# A nanobody against a Flavobacterium lipocalin-like protein

An exposed protein strand poses a mixed chemical problem. Its backbone offers hydrogen bonds, while its side chains may call for quite different partners only a few ångströms apart. At this site on a lipocalin-like protein from Flavobacterium, acidic residues lay among aliphatic and aromatic ones, and a 126-residue nanobody had to accommodate them all. Every structure and binding effect described here was computed, and none was measured.

Target sequence, possibly one domain of the protein: MKKIFLSLLSLSVFLLSCESSDDDITYVKPDYLSGTWEFSKIGTINAQNVLVYEDYQNETGCEADNLVLKNDNTFVSNDFSTEGINCVNASFSGDFILDNRDLIFNYVIENIEYENVLTIVALTNTEITVSGTNDLGEIVFYKLSKQ

Starting nanobody: EVQLQASGGGLVQAGGSLRLSCAASGRTGGIKVMAWFRQAPGKEREFVTAINWGSGIKSYTDSVKGRFTISRDNAKNTVYLEMNSLKPEDTAVYYCATTETLSSRTLTKPSDYDYWGQGTQVTVSS

In silico complex, binder last:
């Protein structure tokens, strides 16, 4: 289960829609948010209510899945998988905005417009942690490392 | 089995707004996607919007993007459709639908959905 931006209408994808309307803090998009962010860890809450991280499962012999955030508020999602002996990139692109801690992505797949929201949990100049929910409504965390 | 009750339709002037509701009842624990379709007189039922029940990912047909917003209230097993900047061509019976399977990438066809509500009429006058 590694496709963070796969269609809600096909094999399982992840997200939480969580917004704090009581937050008086204005979040300005930092310059270092732009860049190429490689998926490194996936986190879930275990039966003891503890967040546990595992390595993000990239396809063996392929490039790592990544998210490119650009200064012009566009993005590219690169999702590598194996077809036969070759690696293929299921790339797609769109726009994003940062609203408080929410990264709101808008994109098109097969002429259908999608909106997906990831909440920033932590951000440094080398790592971003975002949260969402999976198709079962369970919270999932992703750590991405800046390249 | 899932039962769906759509409501909130009515007559509104062009440029106006309406909010539709679709409440799910019965064995709702398997719901994967809830969607809105519409059918204008003499036309086939067409996809409008959907929301993945777990992930919250939303999808919209091109003609309503930016004007219509789908949302959910998981505690009430209800989805809402906020329709703004309504046009006469939005006139239709609006149907909510749900599926317990992710049978296709986009789920934009009526055959992708297992359960259907009875529909609610939306009429937009010029």
């Amino acid at each position: 289960m590694k496709k963070i931006f796969l269609s809600l209408l096909s094999l399982s994808v992840f997200l939480l829609s969580c917004e704090s309307s009581d937050d008086d803090i204005t979040y300005v998009k930092p310059d270092y948010l732009s860049g190429t962010w490689e998926f490194s860890k996936i986190g879930t809450i275990n039966a003891q209510n503890v967040l546990v991280y595992e390595d993000y499962q990239n396809e063996t012999g392929c490039e790592a899945d990544n998210l490119v955030l650009k200064n012009d508020n566009t993005f590219v999602s690169n999702d590598f998988s194996t077809e036969g002996i070759n690696c293929v990139n299921a790339s797609f692109s769109g726009d994003f905005i940062l609203d408080n801690r929410d990264l709101i992505f808008n994109y098109v797949i097969e002429n259908i417009e999608y909106e997906n929201v990831l909440t920033i949990v932590a951000l440094t100049n080398t790592e971003i942690t975002v949260s969402g929910t999976n198709d079962l409504g369970e919270i999932v965390f992703y750590k991405l490392s800046k390249q | 089995e899932v039962q769906l009750q759509a409501s909130g339709g009515g007559l509104v002037q062009a440029g106006g707004s309406l909010r539709l509701s679709c409440a799910a009842s019965g064995r709702t624990g398997g719901i994967k996607v809830m969607a809105w379709f519409r059918q204008a007189p003499g036309k086939e039922r067409e996809f409008v919007t959907a929301i993945n029940w777990g992930s919250g990912i939303k999808s919209y047909t091109d003609s309503v993007k930016g004007r219509f917003t789908i949302s959910r209230d998981n505690a009430k097993n209800t989805v809402y459709l906020e329709m703004n900047s309504l046009k006469p061509e939005d006139t239709a019976v609006y149907y909510c639908a749900t599926t317990e399977t992710l049978s296709s990438r986009t789920l934009t066809k009526p055959s992708d959905y297992d359960y259907w509500g009875q529909g609610t009429q939306v009429t937009v006058s010029s």

Residues are numbered sequentially along each chain, without an antibody numbering scheme.

In the starting model, the nanobody's second binding loop, CDR2, and the adjoining framework lay along a target strand. Binder K58 and Y60 made backbone hydrogen bonds to target E115 and E113, while binder N52, G54 and S55 bonded to the target's T133–D135 segment. The third loop, CDR3, touched target I109, E110 and I112.

In each round, a script made one mutation in the best design so far, called the reference. All mutations were in the binder.

## The CDR2 contacts and nearby CDR3

Round 1 made the mutation S59->E in CDR2, where the serine packed against target Y114. The variant was predicted to bind far worse, and the starting design remained the reference. No reliable pose emerged, so the cause could only be inferred. Glutamate probably brought too much bulk, and an unwelcome negative charge, to a position near the target's acidic E113.

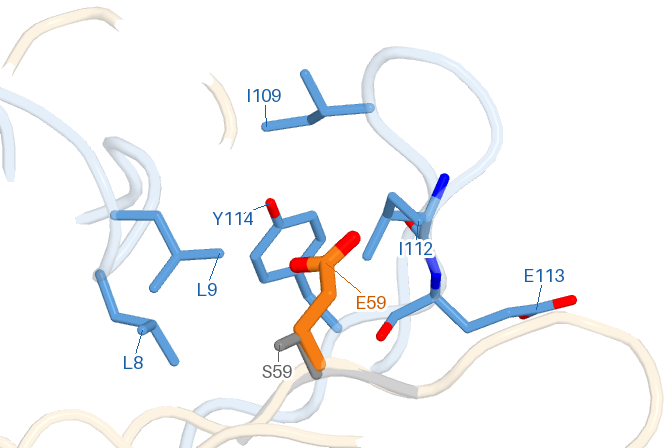
S59->E laid onto the earlier pose near target I112, E113 and Y114, with the old side chain gray, the new one orange and target residues blue. Throughout, dashed lines are the polar contacts of just the one model drawn; the discussion ignores those that don't recur across predictions.

Round 2 tested L107->F in CDR3, at a leucine with no consistent target contact. This design ranked better and became the reference. The phenylalanine had no consistent contact either, but binder L102 now packed on target D135, and binder T106 lost its contact with target E110. The larger ring may have changed how CDR3 sat, an indirect effect that the contacts did not establish.

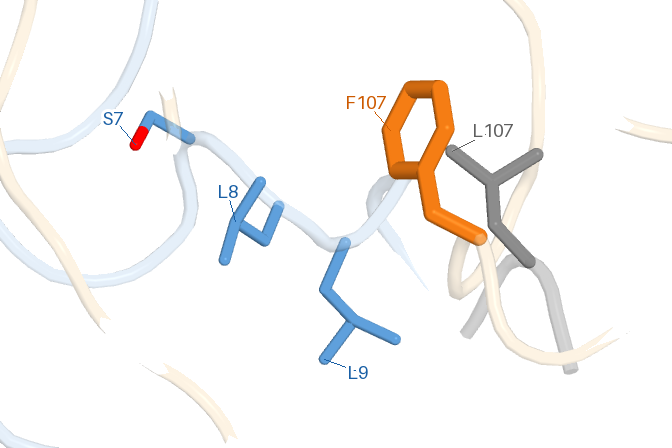
L107->F, shown with target S7, L8 and L9.

In round 3, N52->S shortened a CDR2 residue that hydrogen-bonded to target D135. The mutation was expected to hurt and was not kept. Serine only grazed D135. Although it can donate a hydrogen bond, its hydroxyl probably fell short of the partner that the longer asparagine amide had reached.

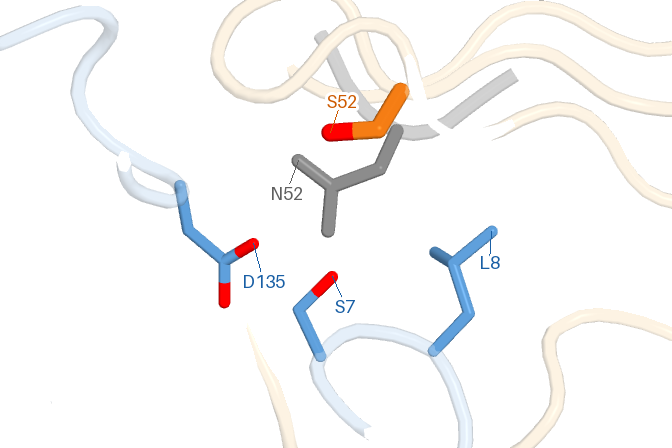
N52->S, shown with target S7, L8 and D135.

Round 4 returned to the serine against target Y114 with S59->D. By the model, this variant was far less likely to bind, and it was discarded. It yielded no dependable pose. Aspartate is shorter than glutamate yet fared similarly, which suggested that their shared charge was a problem, although both are also larger than serine.

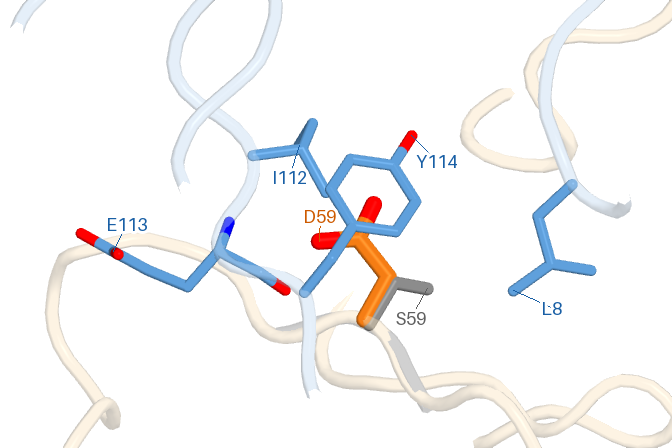
S59->D laid onto the earlier pose near target I112, E113 and Y114.

Round 5 introduced K58->Y. This CDR2 lysine held target E115 in two ways, through a backbone hydrogen bond and a salt bridge. The variant ranked far worse, leaving the reference unchanged, and could not be placed on the target with confidence. Tyrosine retains the backbone groups but has no positive charge, so loss of the salt bridge was a likely cause.

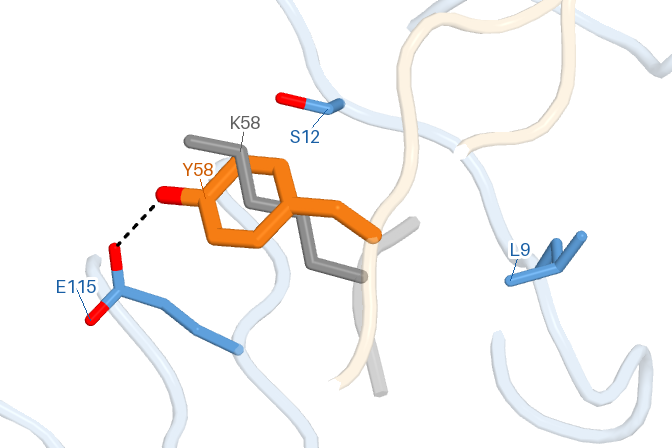
K58->Y, shown with target L9, S12 and E115.

## Along CDR3

In round 6, K109->L replaced a lysine that had no regular contact with the target. The design was predicted to bind better and became the reference, now carrying both F107 and L109. Leucine likewise stayed clear of the target, so the contacts did not explain the gain. An effect on the loop's own conformation was one possibility.

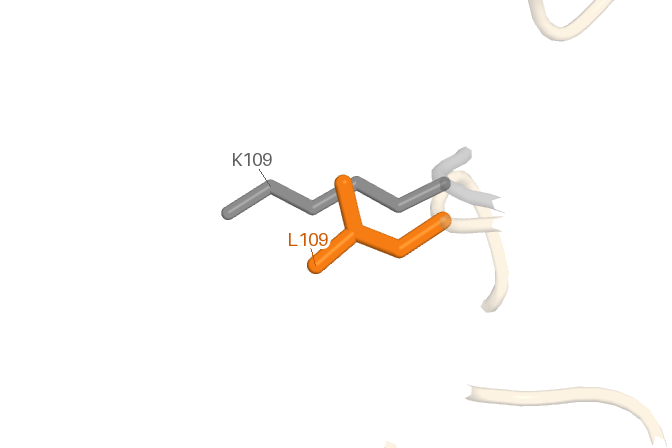
K109->L, with no target residue close enough to be drawn.

Round 7 made T108->S, removing a methyl group from a threonine that packed on target I112. The result ranked worse and was set aside. Serine still touched I112, but the pose shifted, and binder T106 regained its contact with target E110. The methyl group had probably improved the fit against the isoleucine, a benefit that the restored contact did not appear to replace.

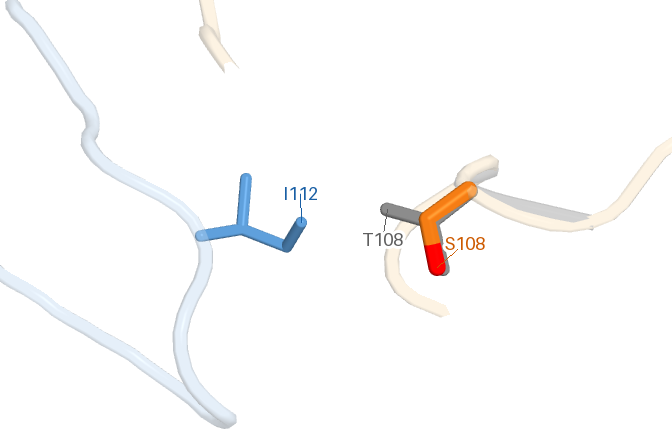
T108->S beside target I112, with the old binder laid onto the new pose.

Round 8 tested S104->N at another CDR3 position without a persistent target contact. This mutation was expected to hurt greatly, and serine was retained. The pose moved, although asparagine formed no lasting contact of its own. The contacts offered no clear explanation; perhaps the larger side chain disturbed the shape of the loop.

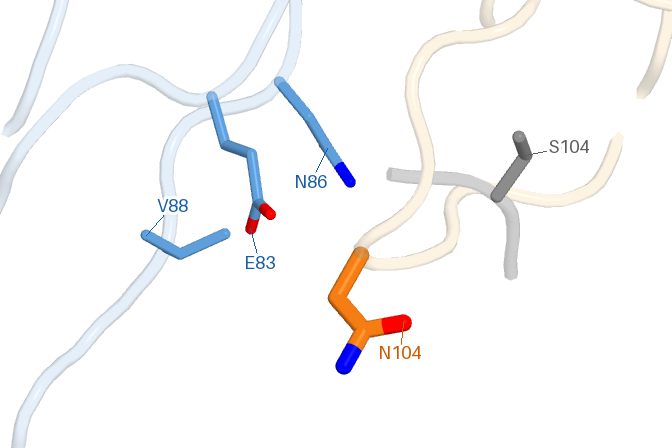
S104->N near target E83, N86 and V88, with the old binder laid onto the new pose.

## The CDR2 turn and its flanks

Round 9 placed an aromatic ring in CDR2 with I57->Y. In the reference, the isoleucine packed against target N116 and against L6, L9 and S10 near the target's amino terminus. The model made this variant far less likely to bind, and it was dropped. No convincing pose was found. A long, flat ring with a polar tip probably fitted poorly into the space occupied by a compact, branched side chain.

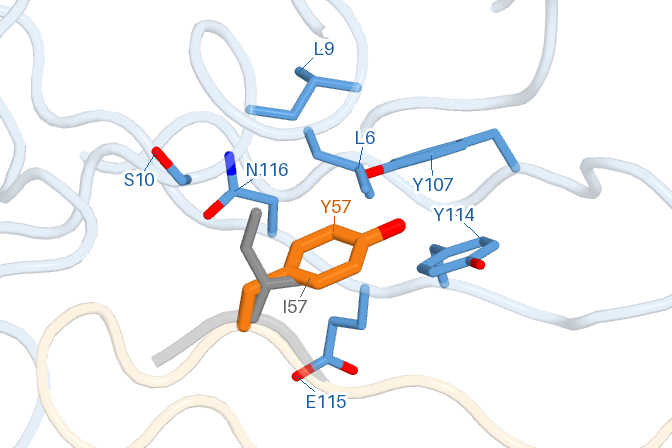
I57->Y laid onto the earlier pose near target L6, L9, S10 and N116.

In round 10, N52->L exchanged the asparagine bonded to target D135 for a nonpolar residue of similar size. Predicted binding was far worse, so the reference stood. The complex had no well-defined pose. Leucine cannot hydrogen-bond through its side chain and would have set a hydrocarbon beside a carboxylate. Together with the milder loss for serine, this suggested that the position needed both polarity and reach.

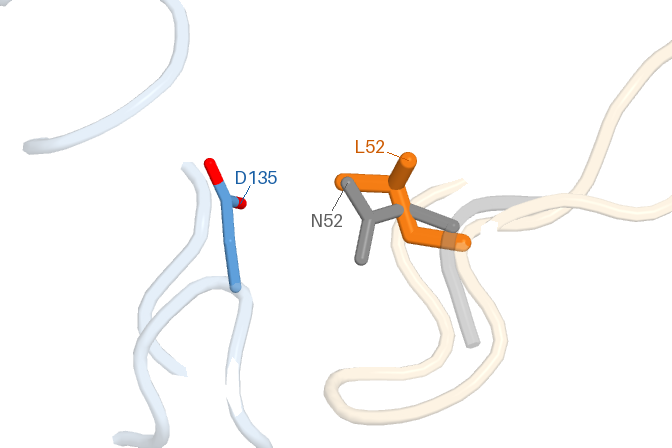
N52->L laid onto the earlier pose beside target D135.

Round 11 added a side chain to the CDR2 turn with G56->T, where glycine only brushed target E115. The variant ranked far worse and was not carried forward. It gave no trustworthy pose. Threonine branches at its beta carbon, immediately beside the backbone, and may have resisted the conformation that the turn required.

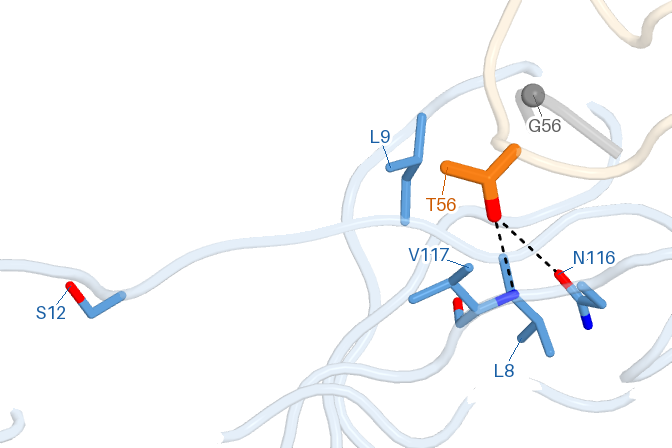
G56->T, shown with target L8, L9, S12, N116 and V117.

Round 12 tried G54->R, at a glycine whose backbone hydrogen-bonded to target T133. This variant was predicted to bind far worse and was rejected. The model could not settle on a pose. A positive charge might have seemed suited to the nearby target D135 and E138, but arginine probably crowded the close backbone approach or strained the turn.

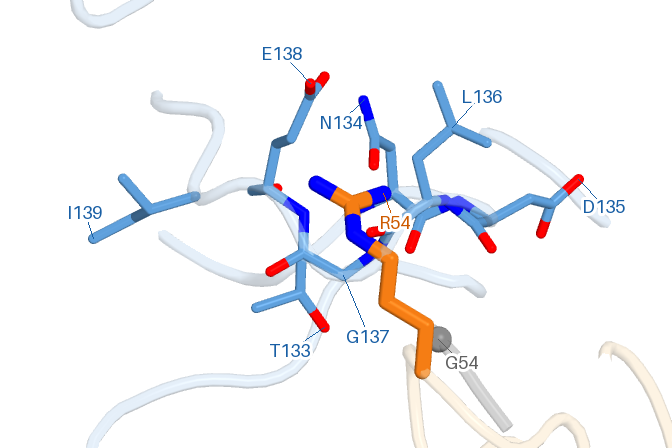
G54->R laid onto the earlier pose near target T133, N134, D135 and E138.

In round 13, G56->S again replaced the glycine that lightly touched target E115. The design ranked about the same, and the reference was kept. Serine made glancing contacts with target L11 and E115. Binder K58 gained packing on E115 and a salt bridge to it, the latter also seen in the starting model, without a net benefit. Position 56 could apparently accept a side chain, consistent with branching having been threonine's difficulty.

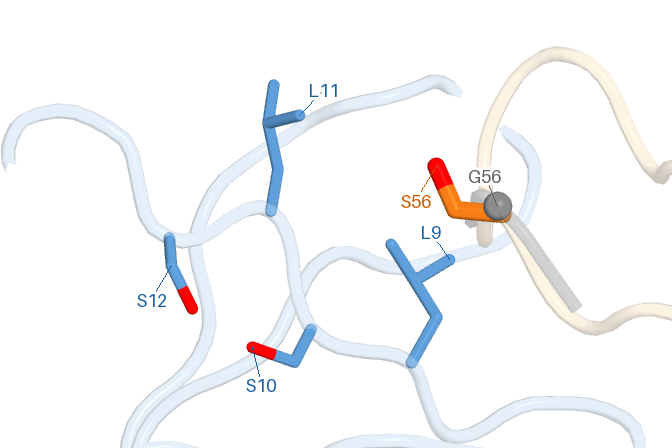
G56->S, shown with target L9, S10, L11 and S12.

Round 14 made I57->L, substituting an isomer for the isoleucine packed against target L6, L9, S10 and N116. The mutation was expected to hurt severely, and isoleucine stayed. No credible pose remained. Since leucine has the same size and similar hydrophobicity, shape was the likely issue. Both leucine and tyrosine lack isoleucine's beta branch, which may have supported the packing or the extended backbone here.

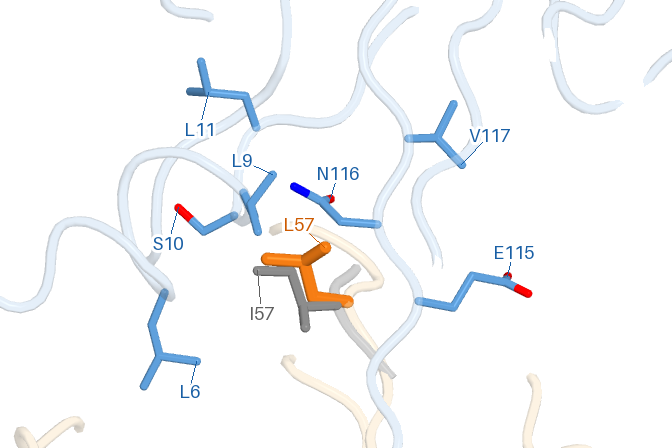
I57->L laid onto the earlier pose near target L6, L9, S10 and N116.

Round 15 tested G56->H, putting an imidazole ring where glycine had skimmed target E115. By the model, this design was more likely to bind, and it became the reference. The pose shifted, and histidine touched target E115 and T133 only lightly. Like serine, it is unbranched at the beta carbon, which may explain why it was tolerated. The gain might have come from the adjusted pose, since such faint contacts did not account for it.

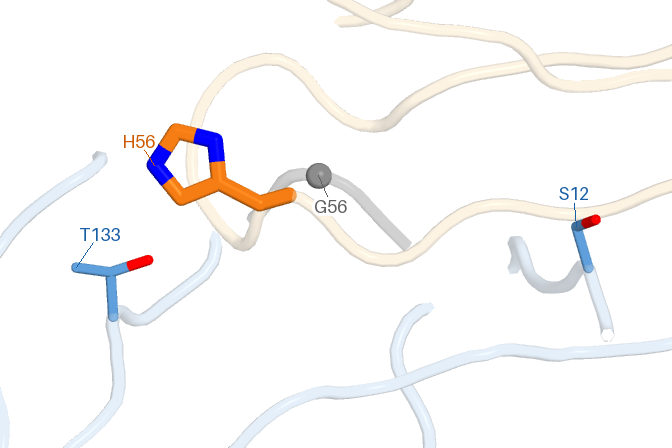
G56->H, shown with target S12 and T133.

Round 16 made K58->T at the lysine that joined target E115 through both backbone and salt bridge. The variant ranked far worse, and lysine was kept. Its pose could not be assigned with confidence. Threonine generally suits strands, but it is short and neutral. That two residues as different as threonine and tyrosine fared alike pointed to the missing positive charge.

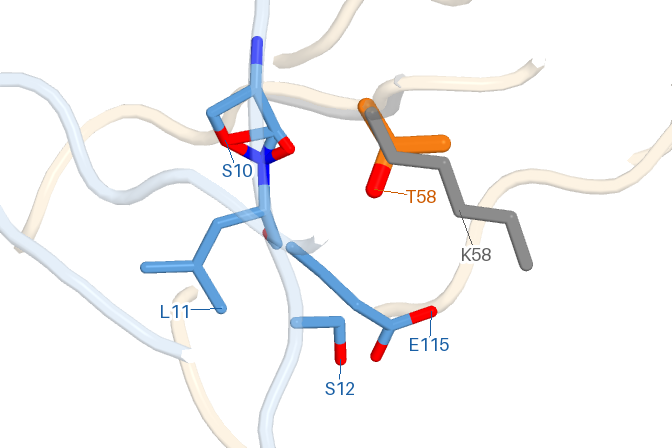
K58->T laid onto the earlier pose near target S10, L11, S12 and E115.

## The assembled interface

The best design overall came from round 15 and combined L107->F, K109->L and G56->H. It was predicted to bind far better than the starting nanobody, and its interface was modelled with confidence.

Final nanobody: EVQLQASGGGLVQAGGSLRLSCAASGRTGGIKVMAWFRQAPGKEREFVTAINWGSHIKSYTDSVKGRFTISRDNAKNTVYLEMNSLKPEDTAVYYCATTETLSSRTFTLPSDYDYWGQGTQVTVSS

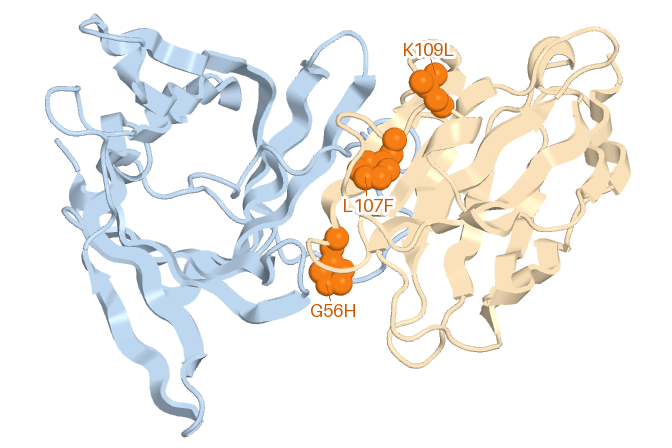
The final complex, with the target pale blue, the binder pale orange and the side chains that differ from the start shown as orange spheres.

## What the target asked of a binder

The predictions favored preserving the backbone hydrogen bonds from binder K58 and Y60 to target E115 and E113, and from binder G54 and S55 to target T133 and N134. Around this scaffold, they favored a positive side chain at binder position 58 to pair with target E115, and a small, neutral one at 59 against target Y114. Position 57 was best served by isoleucine, which ended against target S7 and N116. Position 52 preferred the asparagine amide, which in the final model bonded to target S7 as well as D135.

Target I112 was covered by binder F47 and T108, with threonine preferred to serine at 108. Binder K65 and R105 formed salt bridges with target E113 and E110, and binder L102 packed on target D135. These three residues and F47 were never varied, nor was binder D62, whose negative charge remained close to target E113.

The models disfavored acids at binder position 59, neutral replacements at 58, leucine or tyrosine at 57, and shorter or nonpolar residues at 52. They also disfavored arginine in place of G54, threonine at 56 and asparagine in place of S104, even though that serine made no steady target contact. What they favored was an intact set of central contacts, with gains at positions that touched the target little or not at all: histidine at 56, phenylalanine at 107 and leucine at 109.